Mutating a minibinder against the ribosomal protein bS18 alanine N-acetyltransferase

The target, an acetyltransferase from Gammaproteobacteria, had this sequence: MRQTQLWRLLEGERLVGHGVVQIILDEAHLLNITVKPENQGRGLGLTLLEHLMSRAYAASARECFLEVRDSNTGAFKLYERYGFNEIGRRRDYYPAVGGREDAVVMACTLVD

The 81-residue starting binder had this sequence: GTEFEQIIVEEENLAKVLRKLLKILAKYMGMSEEEIAEFADGNPDDFKDEDDFEKFTFNLFNGLGDETRDQIFDEFIELLQ

The two are predicted to dock like this:
């Protein structure tokens, strides 16, 4: 069974961020987390990540995978803080100025 | 406080919306759809599985800077409705 969940994070009526997670059988794939720039620095990235992982667990996922641009140190640190570990790289995965950039592949075990 | 709201979308409609998102990405990147597909290491026709197309599209979107993603996201959300 497969589902894609799209979530908005709101503060009052104001959109402050969003996230997308795809669940296929017992695997979750974190496709996107975005916090609007004016709302960064408030811990909302972790709030979104915790929510998406909770929703993936509720949908029977037990592991989560993601790719993150090699240069995106902020996102990488967020994922490590949550409990993700680097498990590999995909060479020249992302488009970039002047060529392509590697993706870092990360995974974590989901728990209740 | 903060609240979460799930955007409910049918899977068949999601595929259509993601193709439109690809066109929006091309606009912001100054690239044709064909040029973006070439960065996916493949022929656009190689997307025989909707899961592969969804992952590619969101991975490309996720690889953009925060400001660009924010500008595109509002258009994306409008398309889901």
């Amino acid at each position: 069974m497969r589902q894609t969940q799209l979530w908005r994070l709101l503060e009052g009526e104001r959109l402050v961020g969003h996230g997308v997670v795809q669940i296929i059988l017992d695997e979750a794939h974190l496709l996107n987390i975005t916090v609007k720039p004016e709302n960064q620095g408030r811990g909302l990235g972790l709030t979104l990540l915790e929510h998406l992982m909770s929703r993936a667990y509720a949908a029977s996922a037990r592991e989560c995978f993601l790719e993150v641009r090699d240069s995106n140190t902020g996102a990488f640190k967020l994922y490590e803080r949550y409990g993700f570990n680097e498990i590999g790289r995909r060479r020249d995965y992302y488009p970039a100025v002047g060529g392509r950039e590697d993706a870092v592949v990360m995974a974590c075990t989901l728990v209740d | 406080g903060t609240e979460f709201e799930q955007i409910i979308v049918e899977e068949e409609n999601l595929a259509k919306v993601l193709r439109k998102l690809l066109k929006i990405l091309a606009k912001y990147m100054g690239m044709s759809e064909e040029e973006i597909a070439e960065f996916a290491d493949g022929n656009p026709d190689d997307f025989k599985d909707e899961d592969d197309f969804e992952k590619f599209t969101f991975n490309l979107f996720n690889g953009l800077g925060d400001e660009t993603r924010d500008q595109i996201f509002d258009e994306f959300i409008e398309l889901l409705q």

The site included a target strand running from R2 to E11, further strand residues such as H18, Q22, L31, N32 and Y93, and helix residues T47, L48 and H51. The binder paired its own strand with the first of these segments and laid its helices across the neighboring surface. All structures and binding effects described here were computed, not measured. Each candidate was compared with the baseline, the best design up to that point, and mutations always refer to binder positions.

Candidate 1 was E3V/K55R/D70V. Strand residue E3 made a backbone hydrogen bond with target L10, K55 in helix 3 grazed target L31, and D70 in helix 4 rested against target K36. The candidate was predicted to bind more tightly and became the baseline. Both valines preserved the old contacts, while R55 hydrogen-bonded to target Q22 and lay against H29 and L31. Arginine's broad, hydrogen-donating tip may have helped, but no mutation was tested alone.

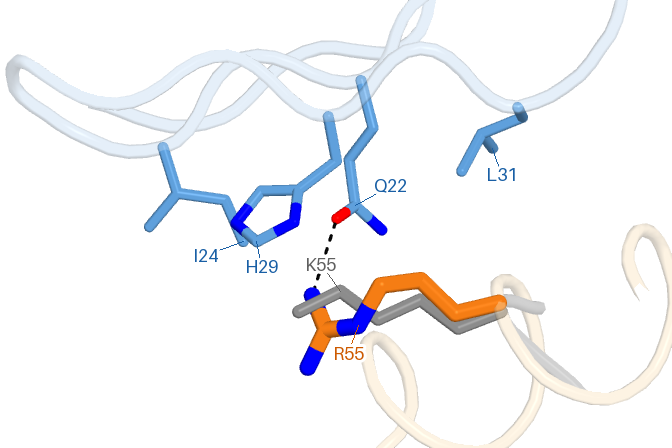
K55R beside target Q22, H29 and L31, with the old side chain gray, the new one orange and target residues blue. In every panel, a dashed line is a polar contact in that particular model; the text goes by what most predictions agree on, which may be fewer bonds.

Candidate 2 carried F4I, at a strand position nestled among target W7, L9, T47, L48 and H51. Predicted binding was about the same, and the baseline stood. Isoleucine reached all of these except T47, suggesting that this largely hydrophobic patch did not require an aromatic ring.

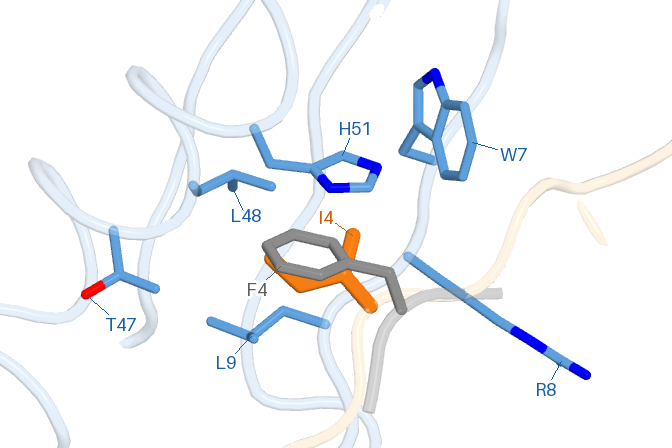
F4I with target W7, L9, T47, L48 and H51.

Candidate 3, N62I, replaced a helix 3 asparagine that hydrogen-bonded to target N32 and the backbone of L31. The predicted effect was strongly negative, and the mutation was dropped. Isoleucine still touched N32 but made neither bond. Since it is similar in size to asparagine, the missing polar amide was the likely cause.

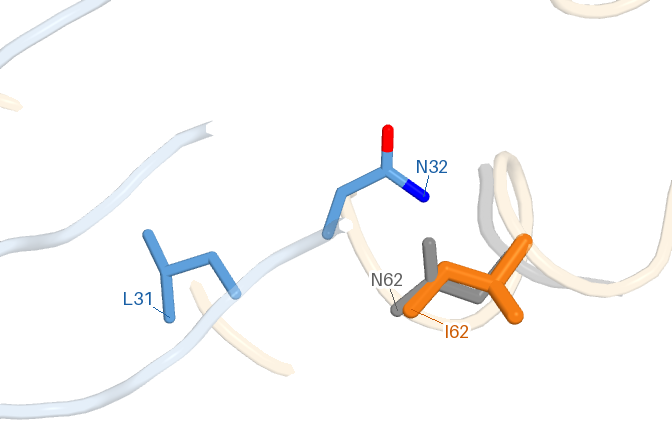
N62I with target L31 and N32.

Candidate 4 combined R55Y/N62L. R55 had engaged target Q22, H29 and L31, and N62 had bonded to L31 and N32. This design was predicted to bind far more weakly and was discarded. Y55 hydrogen-bonded to target H29 instead of Q22, and L62 touched only Y94. Losing the amide again could explain the result, although the tyrosine may have contributed.

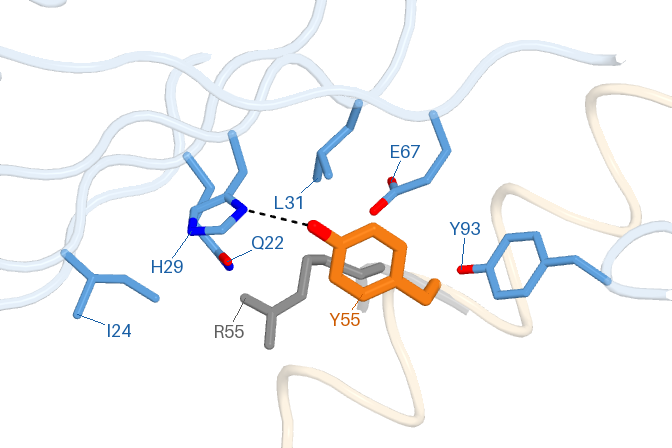
R55Y with target Q22, H29, L31 and Y93.

In candidate 5, R55I/R69V, the same arginine at 55 was replaced along with the binder's R69, which hydrogen-bonded from helix 4 to target T34. Weaker binding was predicted, so the baseline remained. I55 retained only target L31, and V69 had no lasting contact. Short nonpolar side chains probably could not match the reach and hydrogen bonding of the arginines.

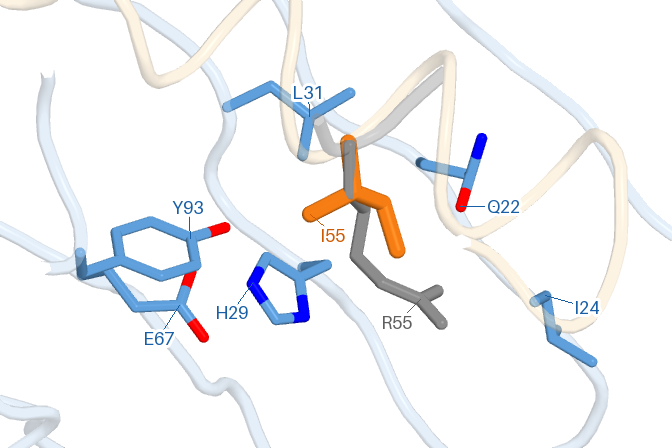
R55I with target Q22, H29, L31 and Y93.

Candidate 6, R55F/F73Y, paired another change at the Q22-bonding arginine with one in helix 4, where F73 lay against target L6, H18 and V20. The predicted effect was large and negative, and neither mutation was kept. F55 touched target H29 and L31 without bonding to Q22, Y73 retained only H18, and binder N62 lost its bond to N32. The added hydroxyl may have suited the nonpolar L6 and V20 poorly, but its effect was not isolated.

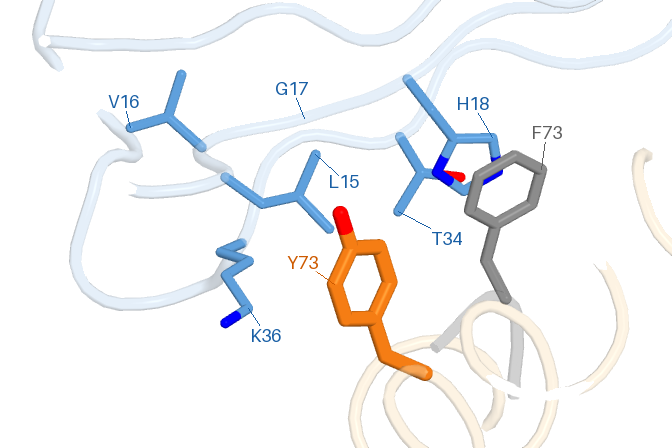
F73Y with target L15, H18, T34 and K36, the old binder overlaid on the new pose.

Candidate 7 was I7N/N59F/F73H. Loop residue I7 paired with the backbone of target L6 and touched R8. N59 in helix 3 hydrogen-bonded to target Y93 and touched Y94, while F73 covered L6, H18 and V20. The candidate was predicted to bind much more weakly and was set aside. The binder shifted, with N7 pairing with target L10 and H73 moving to T34 and K36, although F59 stayed by the tyrosines. Making two hydrophobic positions polar may have unseated it.

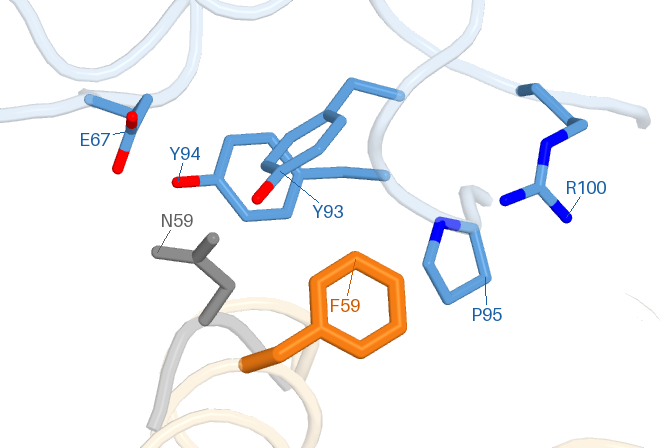
N59F with target Y93, Y94, P95 and R100.

Candidate 8 introduced A40N/G63A. A40 in helix 2 had no persistent target contact, and G63 in helix 3 only brushed the target's R69. The predicted effect was positive, making this the new baseline. Contacts at both positions were unchanged and did not explain the gain. Alanine favors helices more than glycine does, so a steadier helix 3 was one possibility.

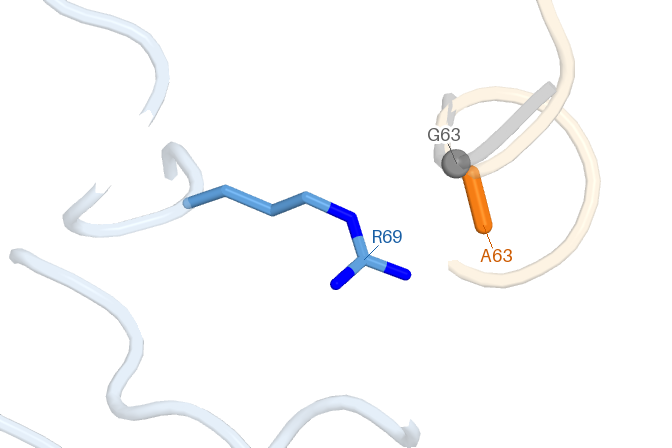
G63A with target R69.

Candidate 9 carried L14T/E54Q. L14 in helix 1 leaned on target T4, while E54 in helix 3 formed a salt bridge with target R2 and hydrogen bonds with T4 and Q22. It was predicted to bind more weakly and was not retained. T14 fell out of contact, and Q54 kept the T4 bond but lost R2 and Q22. Binder E11 also lost its salt bridge to R2. The smaller side chain and the missing charge were both plausible causes.

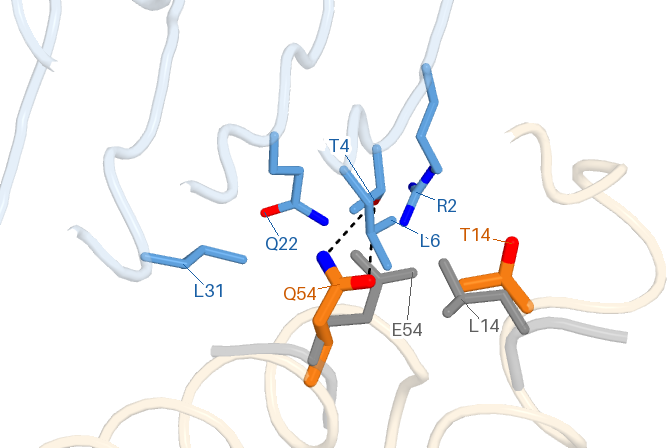
L14T/E54Q with target R2, T4, L6, Q22 and L31.

Candidate 10, F4L/N62Y, altered the phenylalanine in the patch around target W7 and the asparagine bonded to target L31 and N32. Here the predicted effect was negative, and the baseline held. L4 made the same contacts as isoleucine had. Y62 touched target L31, N32 and Y94 and bonded to the I33 backbone, but lost the original bonds, while binder F61 left H18. These new contacts may have been a poor substitute for the asparagine's.

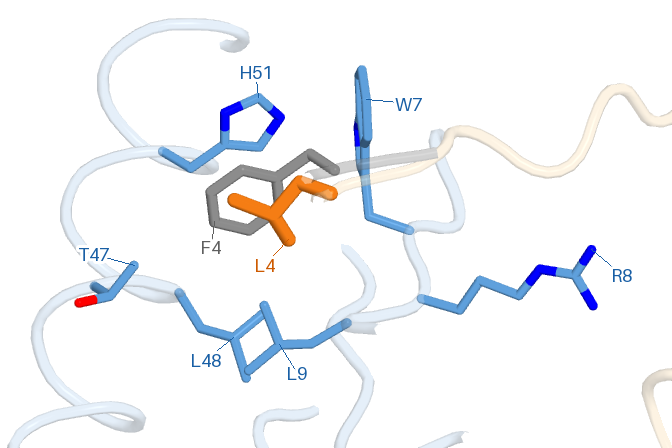
F4L with target W7, L9, T47, L48 and H51.

Candidate 11 was F4I/N59R, changing the same patch residue and the asparagine that hydrogen-bonded to target Y93. Tighter binding was predicted, and both mutations entered the baseline. I4 reached the whole patch, and R59 lay against target Y93 and Y94 without the old hydrogen bond. Because F4I alone had been neutral in an earlier baseline, the arginine was the likelier contributor, perhaps because its flat, charged end suits aromatic rings.

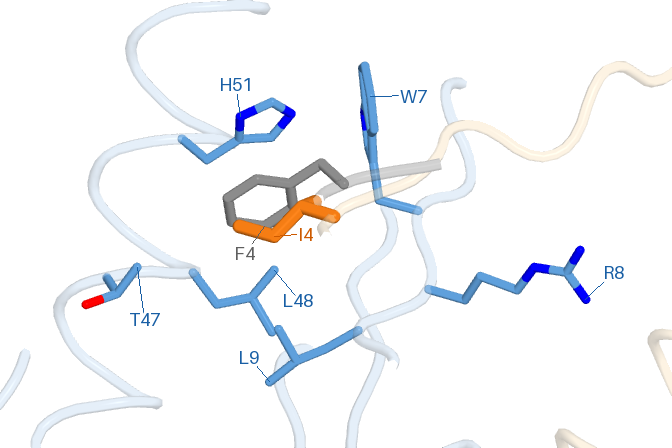
F4I with target W7, L9, T47, L48 and H51.

Candidate 12 combined E5W/F39Q/E54T. Strand residue E5 held target R8 through backbone pairing and a salt bridge, F39 in helix 2 touched target P95 and R100, and E54 engaged R2, T4 and Q22. The design was predicted to bind more weakly and was dropped. W5 occupied the patch around target W7, and binder V3 lost its pairing with L10, suggesting that the strand had slipped out of register. Q39 and T54 made only glancing contacts, so the loss had several possible sources.

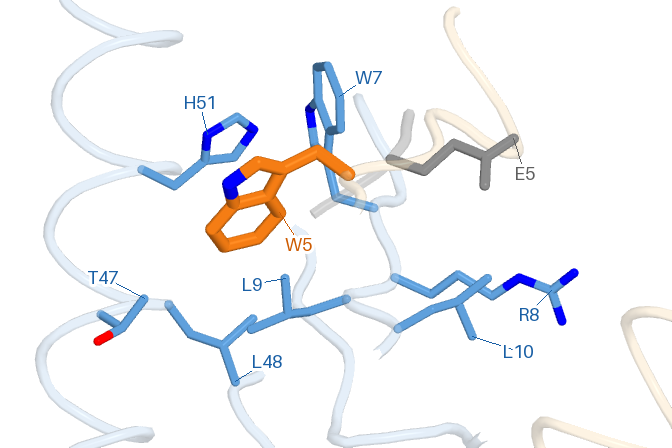
E5W with target W7, R8, L9, L10, T47, L48 and H51.

In candidate 13, I7A/E67M, the outgoing isoleucine touched target L6 and R8, and the binder's E67 in helix 4 touched target P37. The predicted effect was sharply negative, leaving the baseline in place. A7 kept its backbone bond and contact with L6 but no longer reached R8, and M67 scarcely met P37. Lost packing may have mattered, though these modest changes did not fully explain so large a drop.

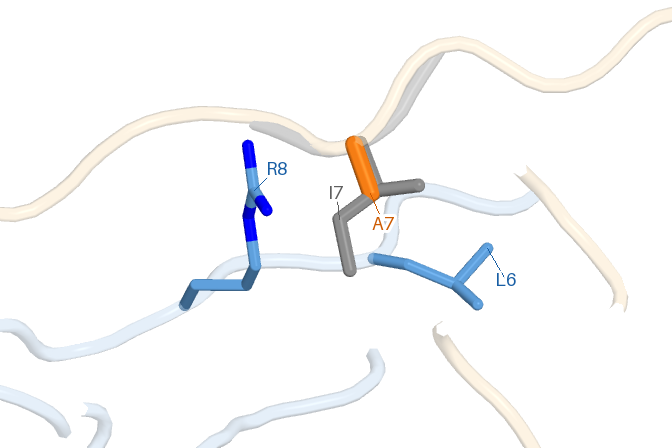
I7A with target L6 and R8.

Candidate 14, F61R/N62Q, changed neighbors in helix 3. F61 sat against target H18 and N32, and N62 bonded to L31 and N32. Much weaker binding was predicted, and the pair was discarded. The binder moved, with R61 touching target L31 and forming a salt bridge with the target's E67, while Q62 only skimmed Y93 and R100. Glutamine retains an amide, so its extra length, the loss of the adjacent ring, or both may have spoiled the fit.

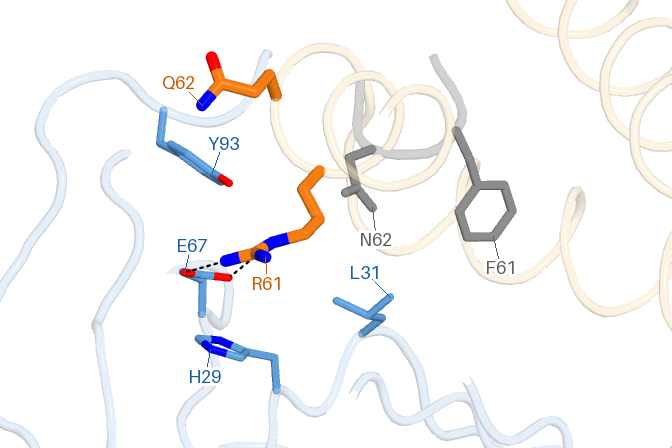
F61R/N62Q with target H29, L31, E67 and Y93, the old binder overlaid on the new pose.

Candidate 15 carried L14M, at the helix 1 position resting on target T4. It was predicted to bind more tightly and became the baseline. M14 still touched T4, while binder E11 gained contact with target Q3 and a hydrogen bond to the T4 backbone. Some contacts with target Q22 were lost. Flexible methionine may have let the helix settle better against the strand.

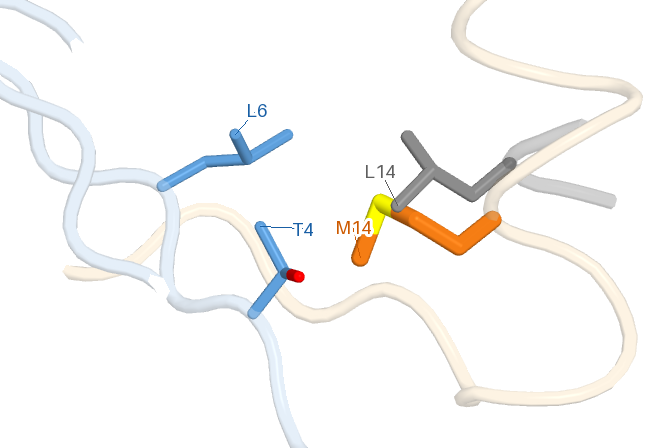
L14M with target T4 and L6.

Candidate 16 was G1S/L60M. The terminal G1 lightly touched target L10, E11 and G12, and L60 in helix 3 grazed target P95. The predicted effect was neutral, so neither mutation was adopted. S1 remained peripheral, and M60 made fuller contact with P95, which apparently added little.

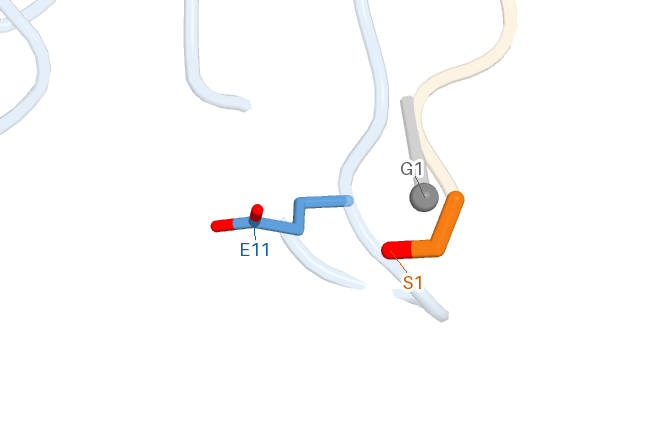
G1S with target E11.

Candidate 17, G1S/I7V/L60M, repeated those changes at lightly engaged positions and shortened the isoleucine touching target L6 and R8. Predicted binding was essentially unchanged, and the baseline stayed. S1 and M60 behaved as before, and V7 kept the backbone bond and both contacts. Unlike alanine, valine seemed large enough to reach R8.

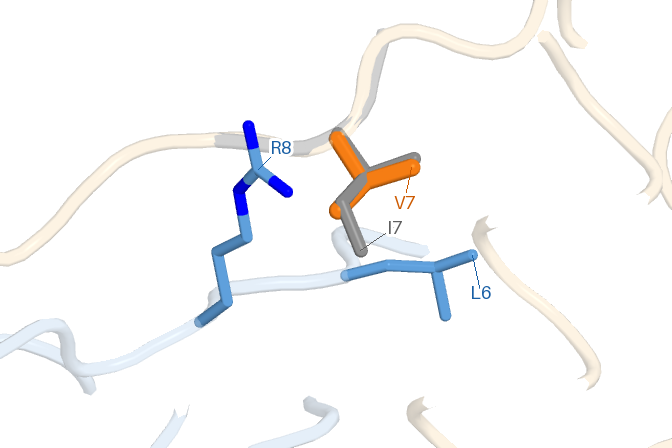
I7V with target L6 and R8.

The best design was therefore candidate 15, carrying E3V/F4I/L14M/A40N/K55R/N59R/G63A/D70V. It was predicted to bind far more tightly than the starting binder, and its interface was modelled with confidence.

Its sequence was: GTVIEQIIVEEENMAKVLRKLLKILAKYMGMSEEEIAEFNDGNPDDFKDEDDFERFTFRLFNALGDETRVQIFDEFIELLQ

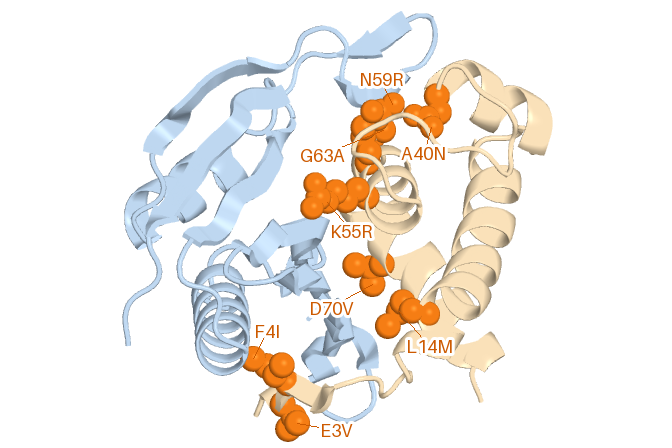
The final complex, with the target pale blue, the binder pale orange and side chains that differ from the start shown as orange spheres.

Overall, the predictions favored a binder strand paired in register with target L6, R8 and L10. They favored a hydrophobic residue at binder position 4, isoleucine or phenylalanine, for the patch around target W7, and isoleucine or valine at 7. Methionine was preferred to leucine at 14, against target T4. The clearest requirement was asparagine at 62, bonding to target N32 and the L31 backbone, since every candidate that replaced it was predicted to bind more weakly.

Evidence from combined mutations was less direct. It favored glutamate at binder positions 5 and 54 for target R8 and R2, arginine at 59 against target Y93 and Y94, arginine at 69 for target T34, and phenylalanine at 61 and 73 near target H18. Arginine also fared best at 55, although it was not among the main contacts in the final model. The changes to avoid were replacing these hydrogen-bonding or charged residues with nonpolar ones, removing the charge at 54, making positions 7, 61 or 73 more polar, and placing a bulky aromatic at 5, where it could pull the strand out of register.